The target is a DUF169 domain-containing protein from Methanobrevibacter.

Target sequence: MSSLETNQEYSKILEDNVKLTCKAVAVKLLASEEELPEGYDLIDEKVRHCEMIRKASYGEKFYSTIEQQSCLGGAGAIGLRDMPPKLASGEKYFELGRFKDLKTAKAATEKLSIIKERYWGIVYSPLDEATFKPDVVLIITEPVGGMKLAQTIVYSSGDKVRPNFAGIQSLCGDALANPFITGGVNFTLGCDGSRNAADIKDNEMTIGISGEKLEEVISNLQAI

Starting minibinder: GPRLVRLGPDIVVEAEDYDDQDFVEHLQRLMRKRGFPPEIIALANARNLTADDLDTLEAAFRAYAEQHGPDAAAEAAAALSVVNELRRRRQ

Backbone model:
Amino acid sequence: MSSLETNQEYSKILEDNVKLTCKAVAVKLLASEEELPEGYDLIDEKVRHCEMIRKASYGEKFYSTIEQQSCLGGAGAIGLRDMPPKLASGEKYFELGRFKDLKTAKAATEKLSIIKERYWGIVYSPLDEATFKPDVVLIITEPVGGMKLAQTIVYSSGDKVRPNFAGIQSLCGDALANPFITGGVNFTLGCDGSRNAADIKDNEMTIGISGEKLEEVISNLQAI
Amino acid sequence: GPRLVRLGPDIVVEAEDYDDQDFVEHLQRLMRKRGFPPEIIALANARNLTADDLDTLEAAFRAYAEQHGPDAAAEAAAALSVVNELRRRRQ
Repeated sequence: MSSLETNQEYSKILEDNVKLTCKAVAVKLLASEEELPEGYDLIDEKVRHCEMIRKASYGEKFYSTIEQQSCLGGAGAIGLRDMPPKLASGEKYFELGRFKDLKTAKAATEKLSIIKERYWGIVYSPLDEATFKPDVVLIITEPVGGMKLAQTIVYSSGDKVRPNFAGIQSLCGDALANPFITGGVNFTLGCDGSRNAADIKDNEMTIGISGEKLEEVISNLQAI
Repeated sequence: GPRLVRLGPDIVVEAEDYDDQDFVEHLQRLMRKRGFPPEIIALANARNLTADDLDTLEAAFRAYAEQHGPDAAAEAAAALSVVNELRRRRQ
């Protein structure tokens, strides 16, 4: 089966079993322009990565380089640039009042999931229109959808889910960088930035699924 | 030199390190902490921020400064620095 046919099948299974209210989103980090799949145009505005995810969850498809990324911390987390020095030191979040002191802000930022490799760009698509093998699939859903996805993780392992989030760098760090690095699944409740910028509703949470884990998640979803 | 913006009376930052959403969230947080009306806080929205919205936010911070003394005036001056940077970015 082509990547598109596989992704369409997976998208339908997710929609039928998780009760999605928007599209599951596929992303792929591109080492060079030569890796860009046909049919994806450059996004024609400068917005945050989390806004790009939301646009794709609503049916848009496109690619971005660093030039279209308005959130430098988001771009840093997903490997499009170095993490800004003031964010990496904790200064930015401390100056924004998100932590009680600089030491606390630094400790928090040191624990962020950050892709260390450098990428030329990133392609975003609804999963059912993705002609590429996803590096990560992101799902914006309600807690009942999160529960179903948690069940797919524990179905074959008997383990517990151990979400890794701190209410900052959510759709970039928690839902993309973390599963990309670990090869697994992570859950996040979001952050003020993504909720405000990306129209993440009060009753929504986000799950990131590594492409390496996707087949297992889908198979388990059909069995439960 | 780099363009500077105040986030607080004693907090000066370089504008290029912050996008519009960073500044809008800062204003929202300050307004919530100081009890601004929800309809004013809602104007601070980077997706749909108009020149009229910025003028209304400016007026709200000036009114806050007039009614709450010198510490509030210093906070408001910093907030107005942010409003002015957002206004400049729309040019």

All structures and outcomes here come from modelling, and none has been checked by experiment.

Q: The starting binder is the first parent. Its helical Q21 rests against target R48, N196 and A197, helical R29 hydrogen-bonds to the target backbone at L96 and G97, and loop residue R47 to that of N196. What does Q21F/R29H/R47M do?

A: It is predicted to diminish binding, so the parent stays. F21 lies against target R48, E51 and A197, M47 keeps only A197, and H29 has no lasting partner. Losing the arginines' hydrogen bonds may be the cost.

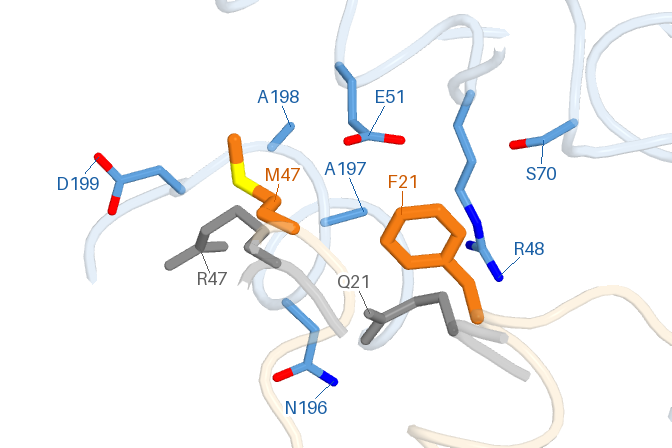
Q21F and R47M near target R48, E51, N196 and A197, with old side chains gray, new ones orange and target residues blue. In every panel, a dashed line is a polar contact in that particular model; the text goes by what most predictions agree on, which may be fewer bonds.

Q: Binder I11, on the second strand, touches target E95, while helical E25 meets target D192 and the G193 backbone. How does I11E/E25R fare?

A: It ranks far lower, and the model cannot place it reliably. Both substitutions could bring like charges together, E11 with target E95 and R25 with target R48.

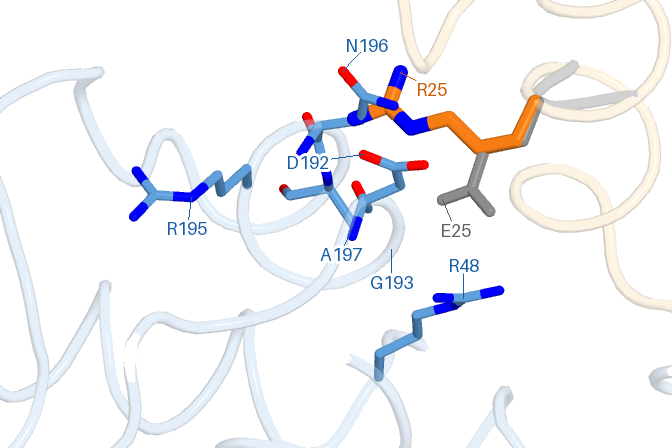
E25R overlaid on the parent's pose, near target R48, D192 and G193.

Q: Binder G8, on the first strand, has no regular partner, loop residue D19 forms a salt bridge with target R48, and helical Q28 hydrogen-bonds to target N196. What follows from G8Q/D19Q/Q28F?

A: Computed binding goes up, making this the parent. Q8 hydrogen-bonds to the target backbone at E95, and Q19 does so at S70 and L72, while F28 only grazes N196. Glutamine's long reach to exposed backbone plausibly outweighs the R48 salt bridges lost by binder D19 and D22.

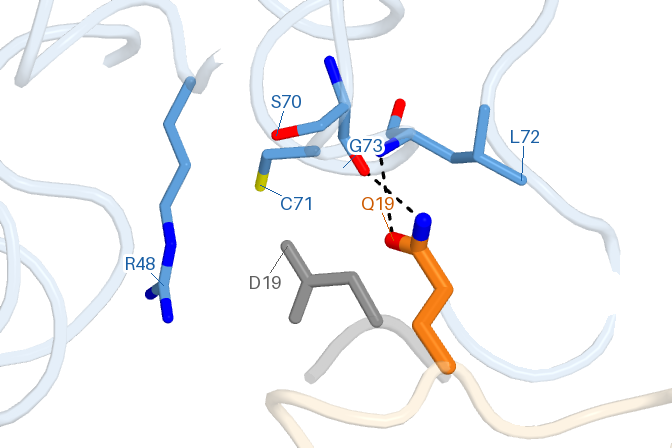
D19Q beside target R48, S70, C71 and L72.

Q: Binder Q21 now hydrogen-bonds to target R48 and touches C71, whereas D52, in the third helix, has no stable target contact. What about Q21D/D52E?

A: The design is predicted to be very damaging, and its binding mode is uncertain. Aspartate might seem to suit R48, but it may be too short to fill glutamine's place.

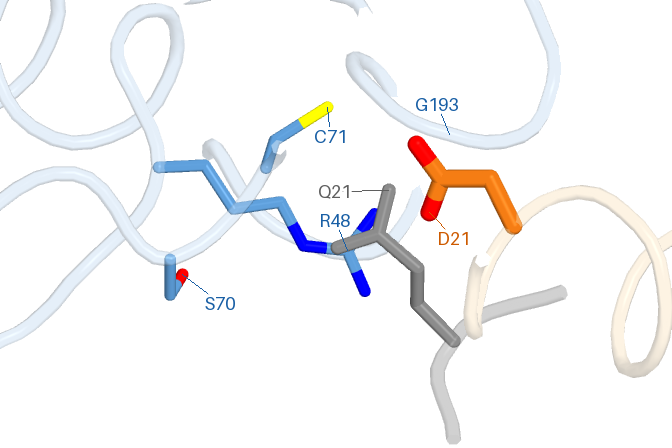
Q21D overlaid on the parent's pose, near target R48, S70 and C71.

Q: Binder loop residue Y18 lies against target K92 and L96 and hydrogen-bonds to E95. On the first helix, D22 pairs with target K92, and R29 with target D192, close to R98. How does Y18V/D22S/R29F compare?

A: The modelled interaction gets much weaker, with no dependable arrangement. Shrinking Y18 and D22 probably removes the grip around target K92, though the phenylalanine's role cannot be separated.

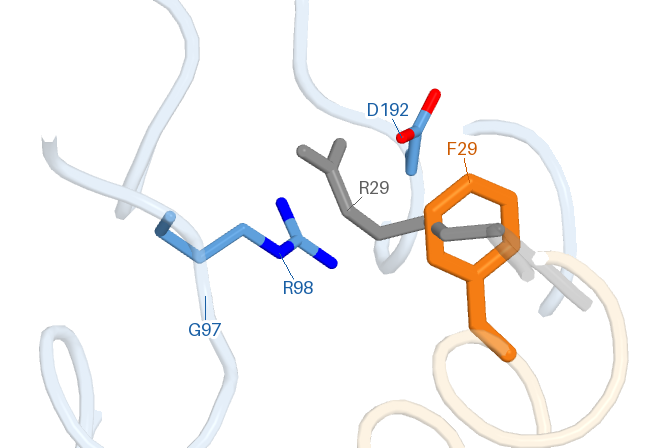
R29F beside target G97, R98 and D192.

Q: In this parent, binder E25 forms salt bridges with target R48 and R98, and binder R47 engages target E51 and A197. What happens when E25D/R47K keeps both charges?

A: It is predicted to boost binding and becomes the parent. D25 retains target R48 and hydrogen-bonds to N196, while K47 switches to target E45. Elsewhere, binder Q21 reaches target S70, F28 meets D192, and R32 pairs with D202. The shorter side chains may let the helix settle more favorably.

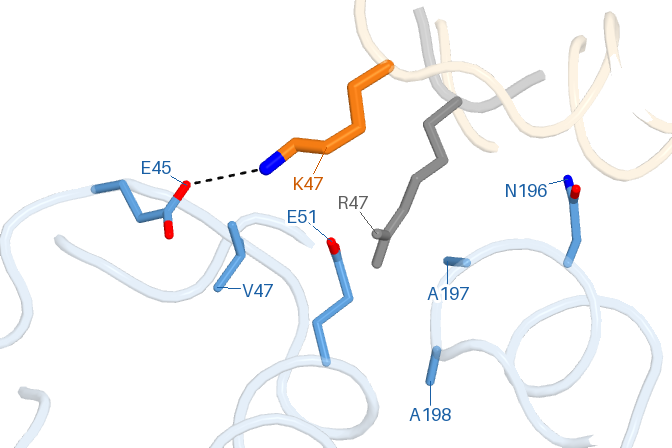
R47K among target E45, V47, E51 and A197.

Q: Binder loop residue D17 pairs with target K86, and its backbone bonds to K92. Binder R29 touches target R98 and D192 and bonds to the L96 backbone. Where does D17Y/R29E rank?

A: Far below the parent, without a trustworthy docked structure. Tyrosine may crowd target K86, and glutamate, though attractive to R98, may be repelled by D192.

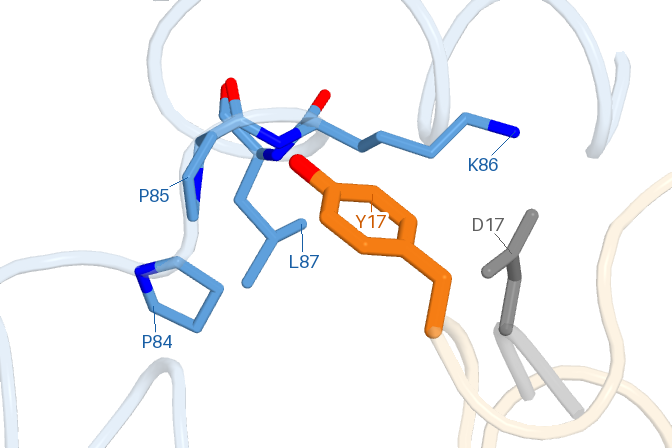
D17Y overlaid on the parent's pose, near target P84, P85, K86 and L87.

Q: Binder Q19 holds target S70 and L72, D25 holds R48 and N196, and F28 covers D192 and N196. What comes of Q19T/D25E/F28Q?

A: Computed binding goes down sharply. E25 keeps target R48 and Q28 hydrogen-bonds to N196, but T19 loses touch, and binder Q21 lets go of target S70 and C71. Threonine is probably too short to secure that target loop.

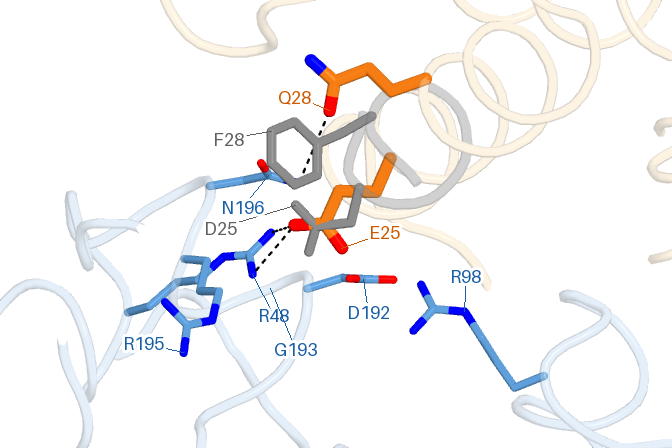
D25E and F28Q near target R48, R98, D192 and N196.

Q: Binder D17 still pairs with target K86, and R29 still sits near the like-charged target R98. What is the effect of D17S/R29F?

A: This design is predicted to be advantageous and takes over as parent. S17 touches target K86 without a salt bridge, and F29 lies against R98 and D192. Binder Q8 and H26 gain hydrogen bonds to the target backbone at F94 and L96, respectively. A neutral ring may fill the space without repelling R98, suggesting that the earlier design with R29F suffered from its other substitutions.

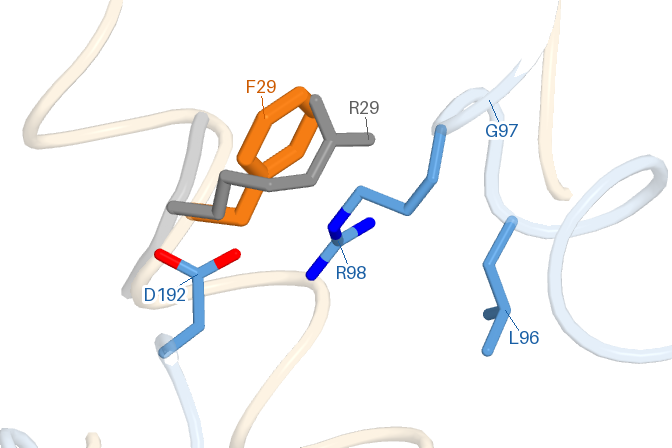
R29F beside target L96, G97, R98 and D192.

Q: Binder Q8 hydrogen-bonds to the target backbone at F94 and E95, while Q21 bonds to S70 and touches R48 and C71. What does Q8L/Q21Y bring?

A: A much weaker modelled interaction, with the binder's position unresolved. Leucine's side chain cannot hydrogen-bond, and tyrosine may fit glutamine's site poorly.

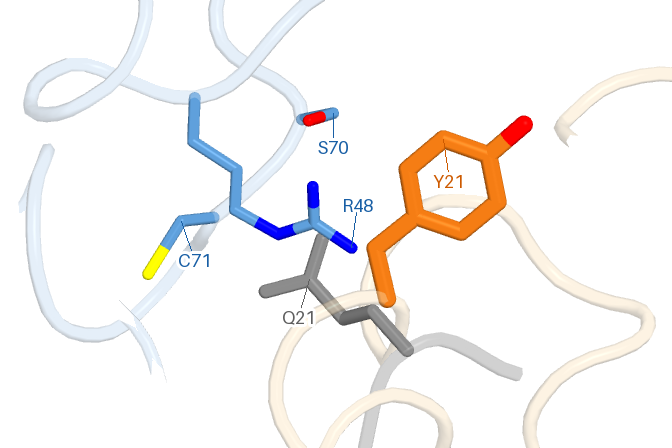
Q21Y beside target R48, S70 and C71.

Q: Binder I11 rests on target F94 and E95, and D22 forms a salt bridge with target K92. How is I11L/D22Q received?

A: It ranks far lower, and no reliable complex emerges. Glutamine lacks the charge that suits target K92, and leucine's different branching may alter the strand's fit.

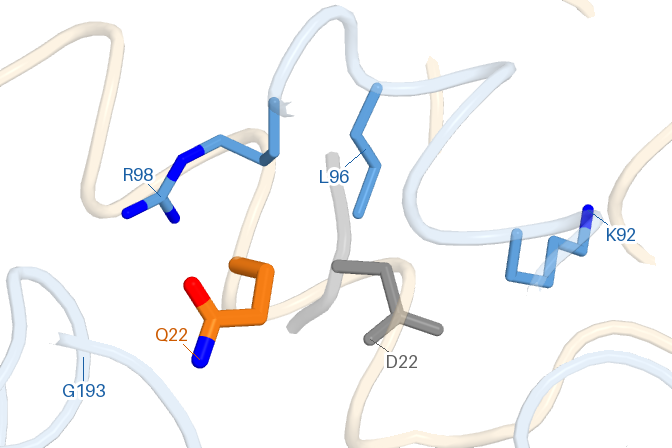
D22Q near target K92, L96, R98 and G193.

Q: Binder Q21 sits by target R48, S70 and C71, and its helix neighbor V24 just brushes target N196. What results from Q21I/V24F?

A: The pair is predicted to diminish binding greatly, leaving the docking in doubt. Isoleucine cannot supply the side-chain hydrogen bond to S70, and phenylalanine may lack room.

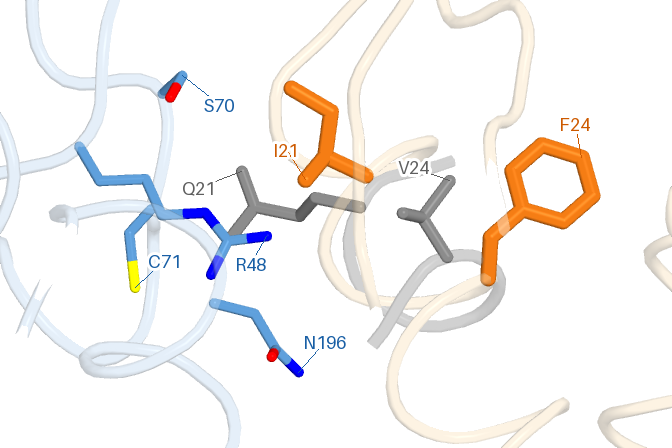
Q21I and V24F near target R48, S70, C71 and N196.

Q: On the binder's first strand, L7 contacts target E95 and L96, beside Q8 and its bonds to the target backbone. How does L7E/Q8M do?

A: Computed binding drops steeply, and the model finds no convincing placement. Glutamate would face the acidic target E95, while methionine has glutamine's reach without its amide, so either could be responsible.

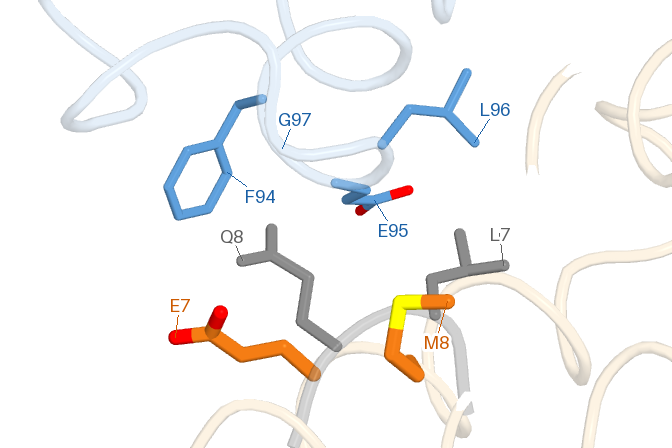
L7E and Q8M overlaid on the parent's pose, near target F94, E95, L96 and G97.

Q: Binder Q21 bonds to target S70, F29 covers R98 and D192, and A44, in the second helix, skims N196. What should we expect of Q21Y/F29E/A44N?

A: It is predicted to be highly damaging, with an unsettled binding mode. Position 29 again puts an acid near target D192, and the larger residues at 21 and 44 may add crowding.

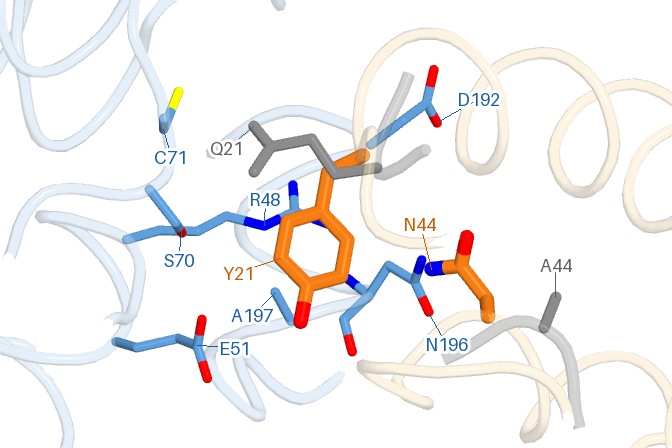
Q21Y and A44N overlaid on the parent's pose, near target R48, S70, C71 and N196.

Q: Binder F28 spreads over target D192, R195 and N196, two helical turns from Q21 and its bond to target S70. Where does Q21L/F28L land?

A: It ranks far beneath the parent and cannot be docked with certainty. Leucine offers neither the amide nor the broad ring, and both losses may matter.

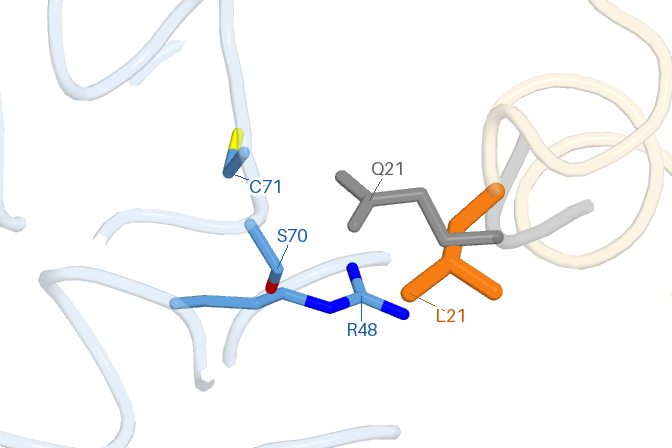
Q21L overlaid on the parent's pose, near target R48, S70 and C71.

Q: Binder Q19 and Q21 both hydrogen-bond to target S70, and they touch L72 and C71, respectively. What changes with Q19S/Q21Y?

A: The modelled interaction weakens greatly. Y21 fits against target R48 and S70 but makes no hydrogen bond, and S19, like threonine earlier, falls out of contact. The target loop seems to need the glutamines' reach and polar tips.

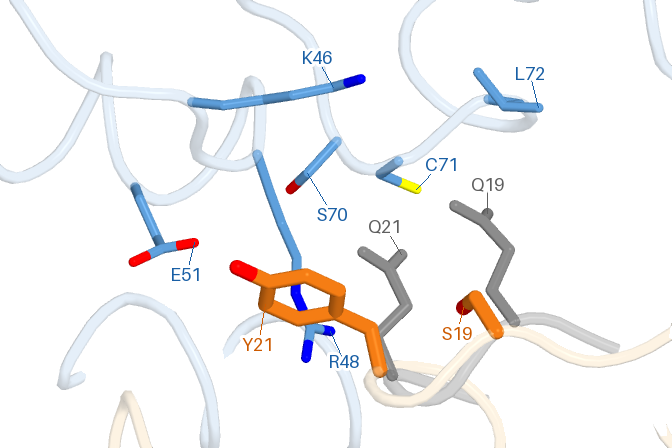
Q19S and Q21Y near target R48, S70, C71 and L72.

Q: Binder L7 lies on target E95 and L96, and F29 on target R98 and D192. What does L7H/F29Y yield?

A: Computed binding goes far down, and the complex is poorly defined. Histidine may suit target L96 less well, or tyrosine's hydroxyl may lack space, but the contacts do not settle the cause.

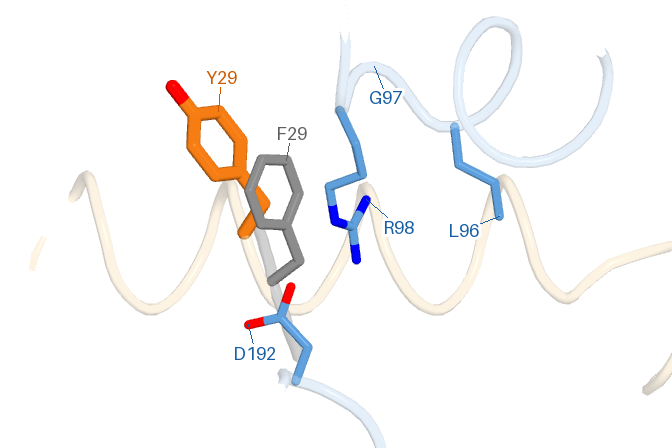
F29Y overlaid on the parent's pose, near target L96, G97, R98 and D192.

The best design carries G8Q/D17S/D19Q/E25D/Q28F/R29F/R47K. It ranks far above the start, and its interface is predicted with confidence.

Final sequence: GPRLVRLQPDIVVEAESYQDQDFVDHLFFLMRKRGFPPEIIALANAKNLTADDLDTLEAAFRAYAEQHGPDAAAEAAAALSVVNELRRRRQ

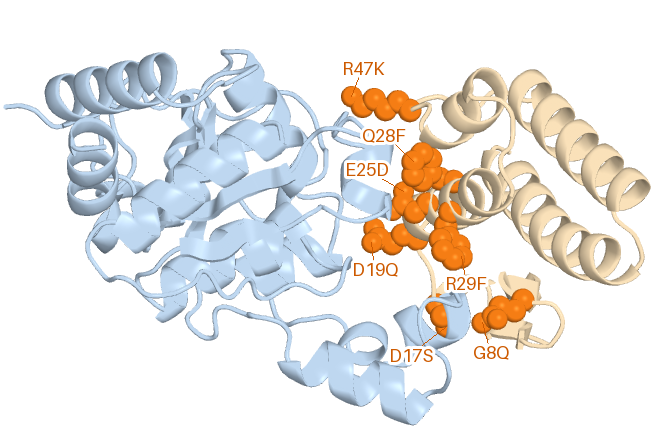
The final complex, with the target pale blue, the binder pale orange and side chains that differ from the start as orange spheres.

For this target, the predictions favor glutamines at binder positions 8, 19 and 21, hydrogen-bonding to target F94, E95 and S70. They favor nonpolar L7, I11 and V13, together with Y18, along target F94 to L96, a small residue at 17, and phenylalanines at 28 and 29 over target D192, R195 and R98. Complementary charges complete the interface: binder D22, D25, R32 and K47 meet target K92, R48, D202 and E45, respectively.

The predictions argue against replacing Q21, shortening Q19, or placing acids at binder positions 7, 11 and 29, near target E95 and D192. Because every design combines substitutions, each single-position preference remains an inference.